# Redesigning a minibinder against transcription elongation factor GreAB

The target is transcription elongation factor GreAB from Alphaproteobacteria.

Target sequence: MSKVSRPSVYVTEDELERLSDLAYAVQGREPAATTLIEELSRARITPIEDVPLDVVRMHDRVRFNYDGALYDDFSLVYPNEANIAAKRISILSQVGAMLIGLRAGDSMSWRGADGRDHSLEVLSVTRA

Starting binder sequence: MEKIENIMELKKFLDENPELKEKAKKFAEKFGFSKMEMYEGFLSLAKMGNKYGKEELEKFLNQ

Predicted starting complex, target first:
């Protein structure tokens, strides 16, 4: 009966404020901003000393599966830092907005705006 | 394998390999890159491969 549970999203109060400000500034023109706001609205606000060491944070390098493809050593960054050759992907992308605050071992599935099922699995996180 | 040193060479390579071109476009879409950013980014990636730039693009896009 119940839907697949989404994993906890861990963020610090400072991260919540910064990422919310970013998302609201572009919400009218970046579809991923709405996704980011939704994930942040359910986040567990966590003091920095209590954030698990394997949580995806801004600028961390992440190994993850998305829809069956492996993405190794990609970094989650602010939009003006995104760079394909450096494997830096924006927090304001479809995938980036779903990654923030998850832990290694977390996975989730959802139905995208395209009507297709998508899946994401965080395999490992390496601190920047 | 042959180098890719500029946008014209990259465009030719992708036009000649439509499956890779489609993968590049889908990558850019899912990660929020514009068309210009896509070409500039993959050109930079190819140049990092030096004489193996085509192989570097294939490896990146076929993962």

Every structure and every change in binding described here is a computer prediction, not a measurement.

## S to E at position 44

Replacing the binder's S with E at position 44 makes predicted binding stronger. In the third helix, S44 only grazes the target's A85, whereas E44 rests against it and hydrogen bonds to the target's N83. The longer side chain probably reaches a polar partner that serine cannot. This mutant becomes the parent, the design on which new replacements are made.

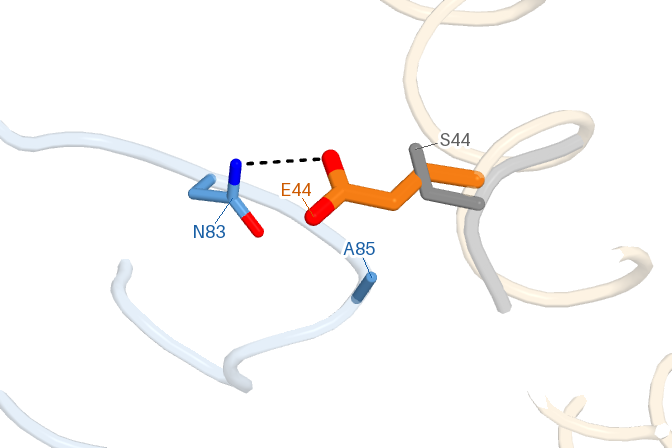
S to E at position 44, with the old side chain in gray, the new one in orange and the target's N83 and A85 in blue. Dashes in these pictures mark polar contacts in a single prediction; the description keeps to bonds found in a majority of the models.

## F to V at position 60

With F to V at position 60, predicted binding is much weaker. The parent's F60, in the fourth helix, lies against the target's F74, I84 and K87, while the mutant has no reliable placement on the target. Valine is hydrophobic too, but is probably too short to span this patch.

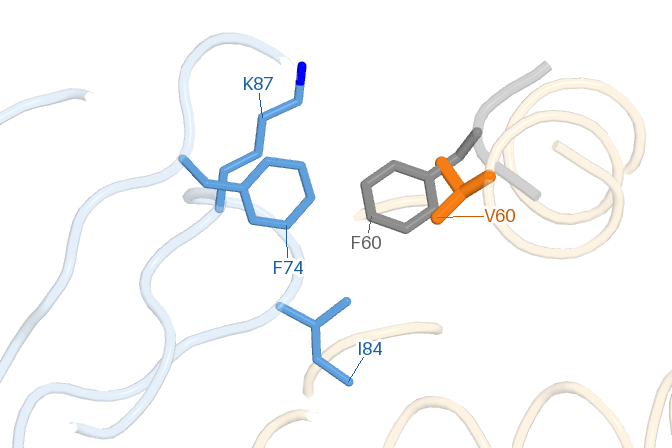
F to V at position 60, beside the target's F74, I84 and K87.

## F to I at position 27

Changing F to I at position 27 leaves predicted binding far weaker. From the second helix, F27 nestles among the target's Y71, F74 and I84. The mutant cannot be docked with confidence, which suggests that a branched aliphatic side chain is a poor substitute for a flat ring among these aromatic neighbors.

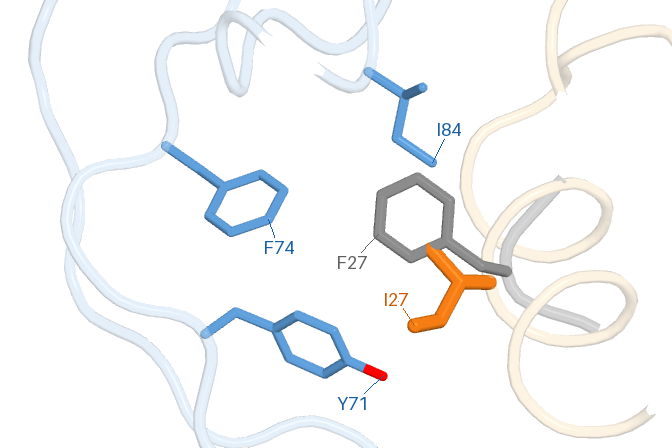
F to I at position 27, with the target's Y71, F74 and I84.

## F to K at position 60

The mutant carrying F to K at position 60 has much weaker predicted binding. It gives up the ring that meets the target's F74, I84 and K87, and no dependable complex emerges. Lysine has length, but would bring a positive charge to a largely greasy patch with another lysine at hand.

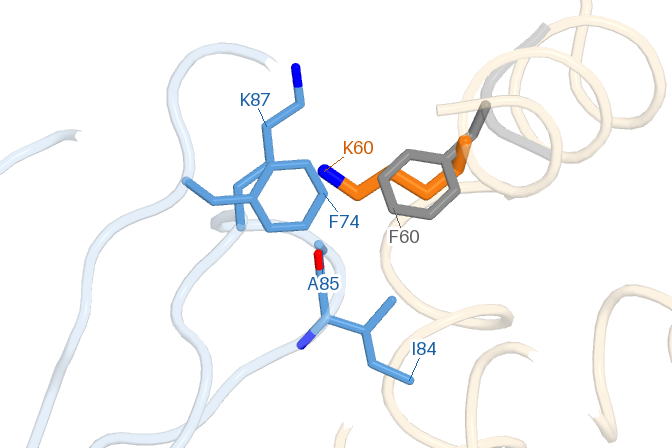
F to K at position 60, laid onto the parent's pose beside the target's F74, I84, A85 and K87.

## F to S at position 60

After F to S at position 60, predicted binding is again far weaker, and the binder's position is uncertain. Small, polar serine offers little to the target's F74, I84 and K87. Taken with valine and lysine, it suggests that this site needs both bulk and a nonpolar surface.

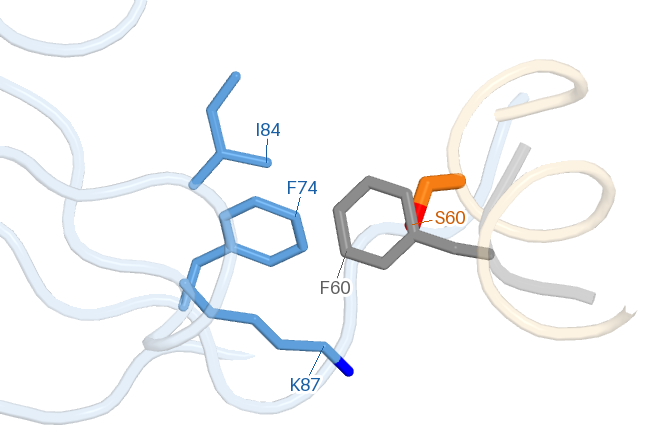
F to S at position 60, facing the target's F74, I84 and K87.

## F to A at position 31, F to E at position 33 and G to A at position 41

This mutant combines F to A at position 31, F to E at position 33 and G to A at position 41, and predicted binding is about the same. In the parent, F31 in the second helix contacts the target's F64, Y71, I89 and V95. F33, in the following loop, covers the target's A82, N83 and I84, and G41 in the third helix skims the target's I84 and A85.

None of the new residues keeps a consistent contact, and the binder sits on the target differently. That alternative arrangement may make up for the lost packing, so the result says little about what the original pose tolerates. The parent is kept.

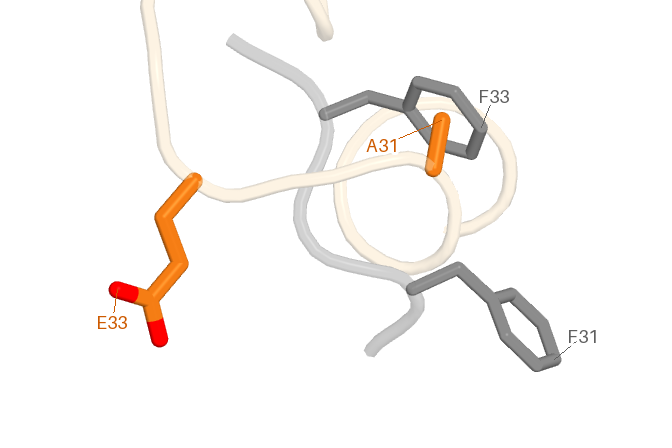
F to A at position 31 and F to E at position 33, with the parent laid onto the mutant's pose.

## F to I at position 31

Predicted binding becomes much weaker with F to I at position 31. The parent's ring fits against the target's F64, Y71, I89 and V95, but the mutant finds no convincing pose. Isoleucine probably fills this hydrophobic site poorly. Alanine, smaller still, was tolerated here only alongside other replacements and in another pose.

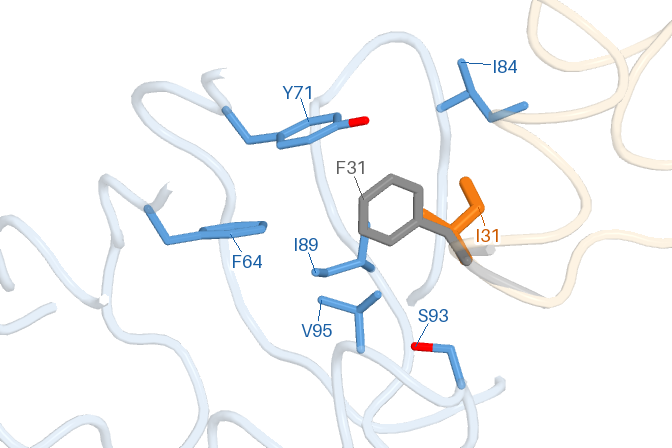
F to I at position 31, laid onto the parent's pose among the target's F64, Y71, I84, I89, S93 and V95.

## G to A at position 41

On its own, G to A at position 41 gives far weaker predicted binding. G41 makes only glancing contact with the target's I84 and A85, yet the mutant has no trustworthy placement. Glycine may let the helix approach so closely that, in the parent's pose, even a methyl group gets in the way.

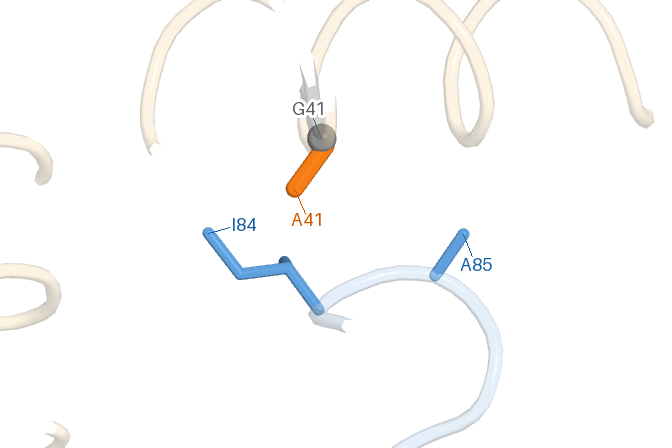
G to A at position 41, laid onto the parent's pose next to the target's I84 and A85.

## M to E at position 8

Swapping M to E at position 8 yields stronger predicted binding. Neither residue, in the binder's first helix, stays in touch with the target, so the contacts do not explain the gain. The mutant becomes the parent, carrying both E8 and E44.

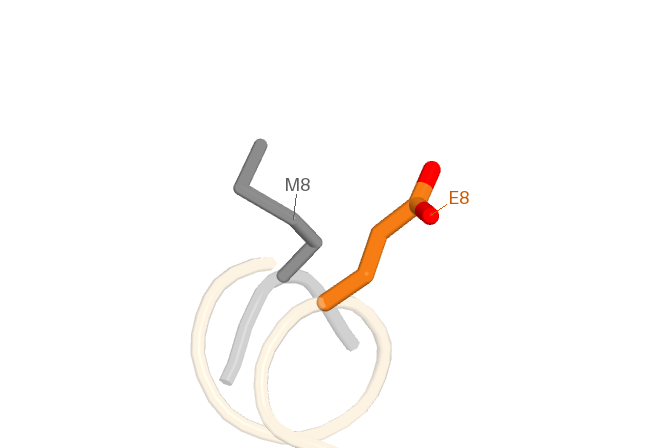
M to E at position 8, with no target residue near enough to draw.

## F to D at position 33

The replacement F to D at position 33 makes predicted binding much weaker. F33 lies over the target's A82, N83 and I84, while D33 holds no lasting contact and the binder shifts. The damage spreads: F27 loses the target's F74, F31 loses the target's F64, and K30 no longer hydrogen bonds to the target's Y71. The loop's ring thus seems to help hold the second helix in place.

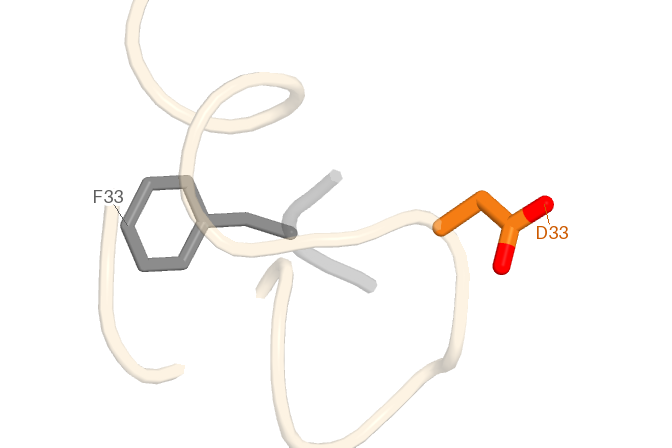
F to D at position 33, with the parent laid onto the mutant's pose.

## Q to L at position 63

With Q to L at position 63, predicted binding is essentially unchanged. Q63, the binder's last residue, brushes the target's A69, L70, Y71, D72 and F74, while L63 makes no persistent contact. Such light touches from a chain end apparently add little, and the replacement is not kept.

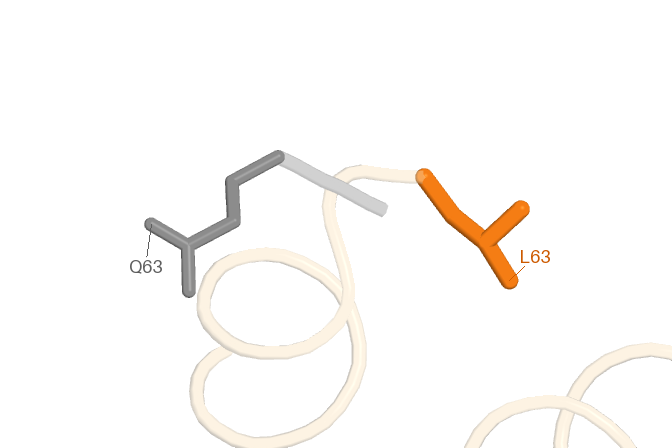
Q to L at position 63, with the parent laid onto the mutant's pose.

## G to W at position 41

Changing G to W at position 41 results in far weaker predicted binding. The largest side chain goes where glycine passes close to the target's I84 and A85, and the complex is no longer well defined. Tryptophan can add a lot of packing where there is room, but here there is probably none.

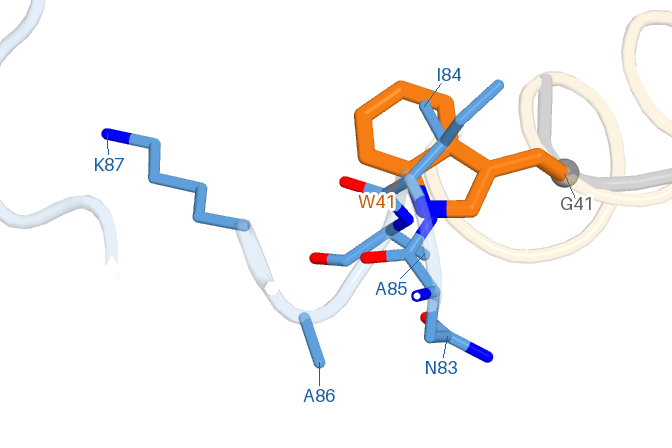
G to W at position 41, laid onto the parent's pose with the target's N83, I84, A85, A86 and K87.

## K to R at position 30

For K to R at position 30, predicted binding is stronger. K30, in the second helix, leans on the target's Y66 and V95 and hydrogen bonds to its Y71. R30 keeps both tyrosine interactions but loses the valine contact. Arginine's flat guanidinium group may suit aromatic neighbors, although the contacts themselves show no gain. This mutant is the new parent.

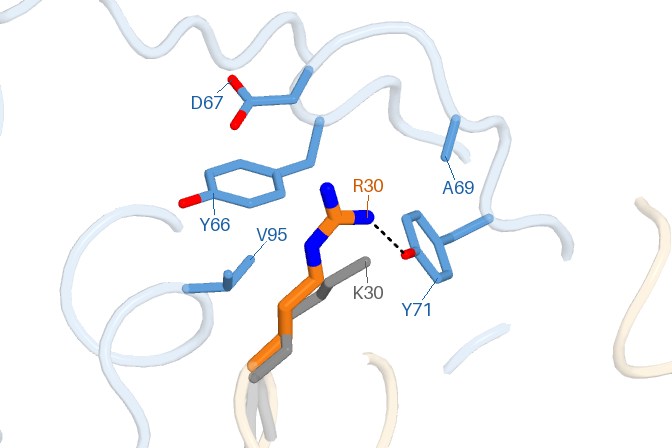
K to R at position 30, near the target's Y66, D67, A69, Y71 and V95.

## G to V at position 41

The mutant with G to V at position 41 shows much weaker predicted binding. Glycine's close approach to the target's I84 and A85 gives way to an uncertain pose. Alanine, valine and tryptophan all behave this way as single replacements, which points to a lack of space for a side chain.

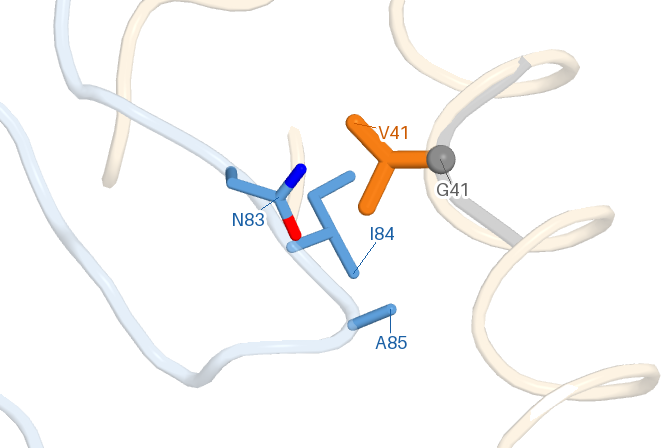
G to V at position 41, laid onto the parent's pose beside the target's N83, I84 and A85.

## I to L at position 7

Exchanging I to L at position 7 leaves predicted binding about level. Neither of these similar hydrophobic residues in the first helix has a regular partner on the target, so the interface has little reason to change. The parent retains I7.

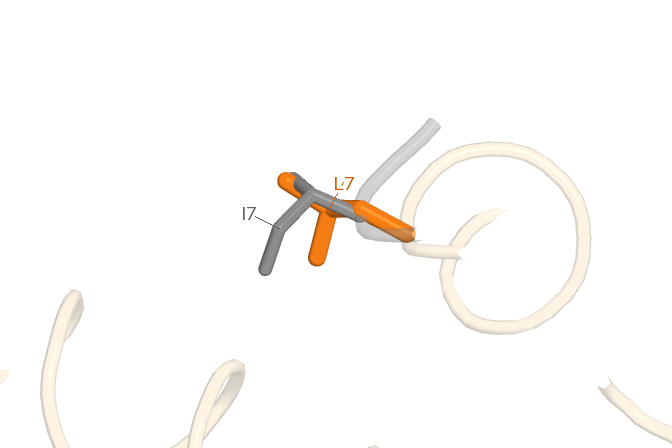
I to L at position 7, with no target residue close enough to show.

## E to Y at position 44

Predicted binding is far weaker after E to Y at position 44. Y44 still sits against the target's A85, but the hydrogen bond to the target's N83 is gone. The lost bond may contribute, as may the bulk of a rigid ring where flexible glutamate fits. E44 stays.

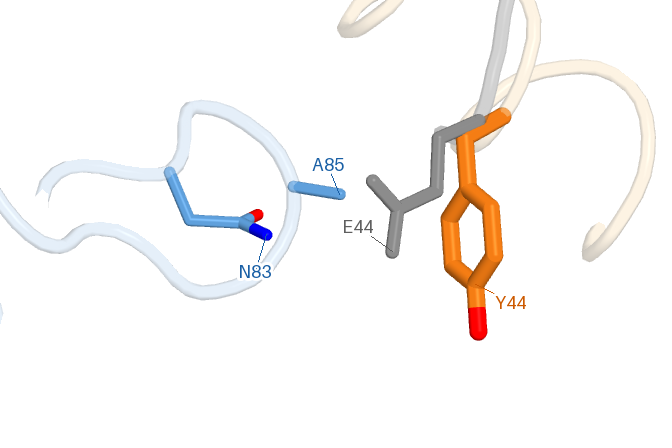
E to Y at position 44, with the target's N83 and A85.

## F to Y at position 27

Adding a hydroxyl through F to Y at position 27 makes predicted binding weaker. Y27 meets the same target residues as before, Y71, F74 and I84, but the binder's F60 loses contact with the target's F74. The hydroxyl may disturb a snug cluster of rings. The loss is smaller than with isoleucine, consistent with a preference for an aromatic shape, and F27 is kept.

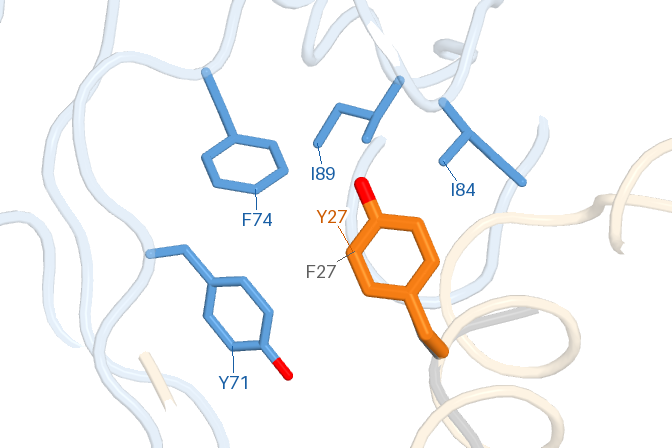
F to Y at position 27, among the target's Y71, F74, I84 and I89.

## I to L at position 7, R to A at position 30 and M to K at position 36

Together, I to L at position 7, R to A at position 30 and M to K at position 36 make predicted binding stronger. A30 still touches the target's Y66. It loses arginine's hydrogen bond to the target's Y71, but its backbone now hydrogen bonds with the target's backbone at Q94 and V95. A smaller side chain may let the main chains draw closer.

Positions 7 and 36, in the first and third helices, have no stable target contact before or after. The binder's K26 also ends up near the target's R116, a potentially repulsive pairing of positive charges. L7 alone made little difference, but neither A30 nor K36 is tested separately, so the gain belongs to the combination. All three replacements are kept.

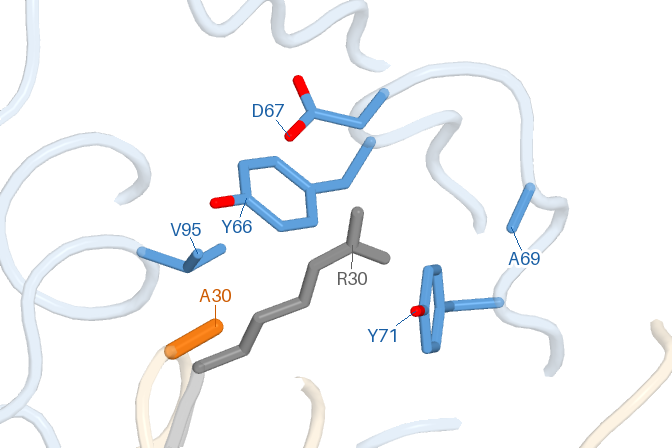
R to A at position 30, near the target's Y66, D67, A69, Y71 and V95.

## The final design

That last mutant is the best design overall, with far stronger predicted binding than the start and a confidently modelled interface. It differs from the starting binder at L7, E8, A30, K36 and E44.

Final binder sequence: MEKIENLEELKKFLDENPELKEKAKKFAEAFGFSKKEMYEGFLELAKMGNKYGKEELEKFLNQ

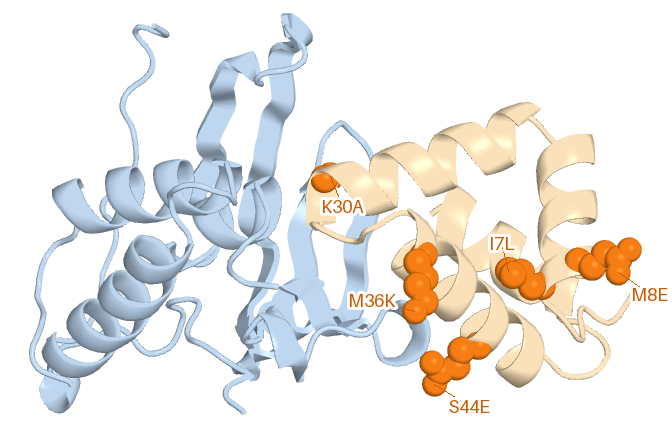
The whole final complex, with the target in pale blue, the binder in pale orange and the side chains that differ from the start as orange spheres.

## What this target wants from a binder

The predictions favor phenylalanines at binder positions 27, 31, 33 and 60. F27 and F60 share the target's F74 and I84, F31 fills the site formed by the target's F64, Y71, I89 and V95, and F33 covers the target's A82 to I84. The binder's F42 and L45 add packing on the target's I84 and A85 respectively, though neither is tested by replacement.

Around this core, the predictions favor glycine at position 41 and glutamate at position 44. E44 still rests on the target's A85 in the final design, although its hydrogen bond to the target's N83 is no longer evident. At position 30, arginine is preferred to lysine, and alanine with backbone hydrogen bonds does well in company with L7 and K36. E8 helps for reasons the contacts do not reveal.

The changes to avoid in this pose are smaller, aliphatic or charged residues in place of the four phenylalanines, tyrosine at position 27 or 44, and an added side chain at position 41. Every such single replacement tried makes predicted binding weaker.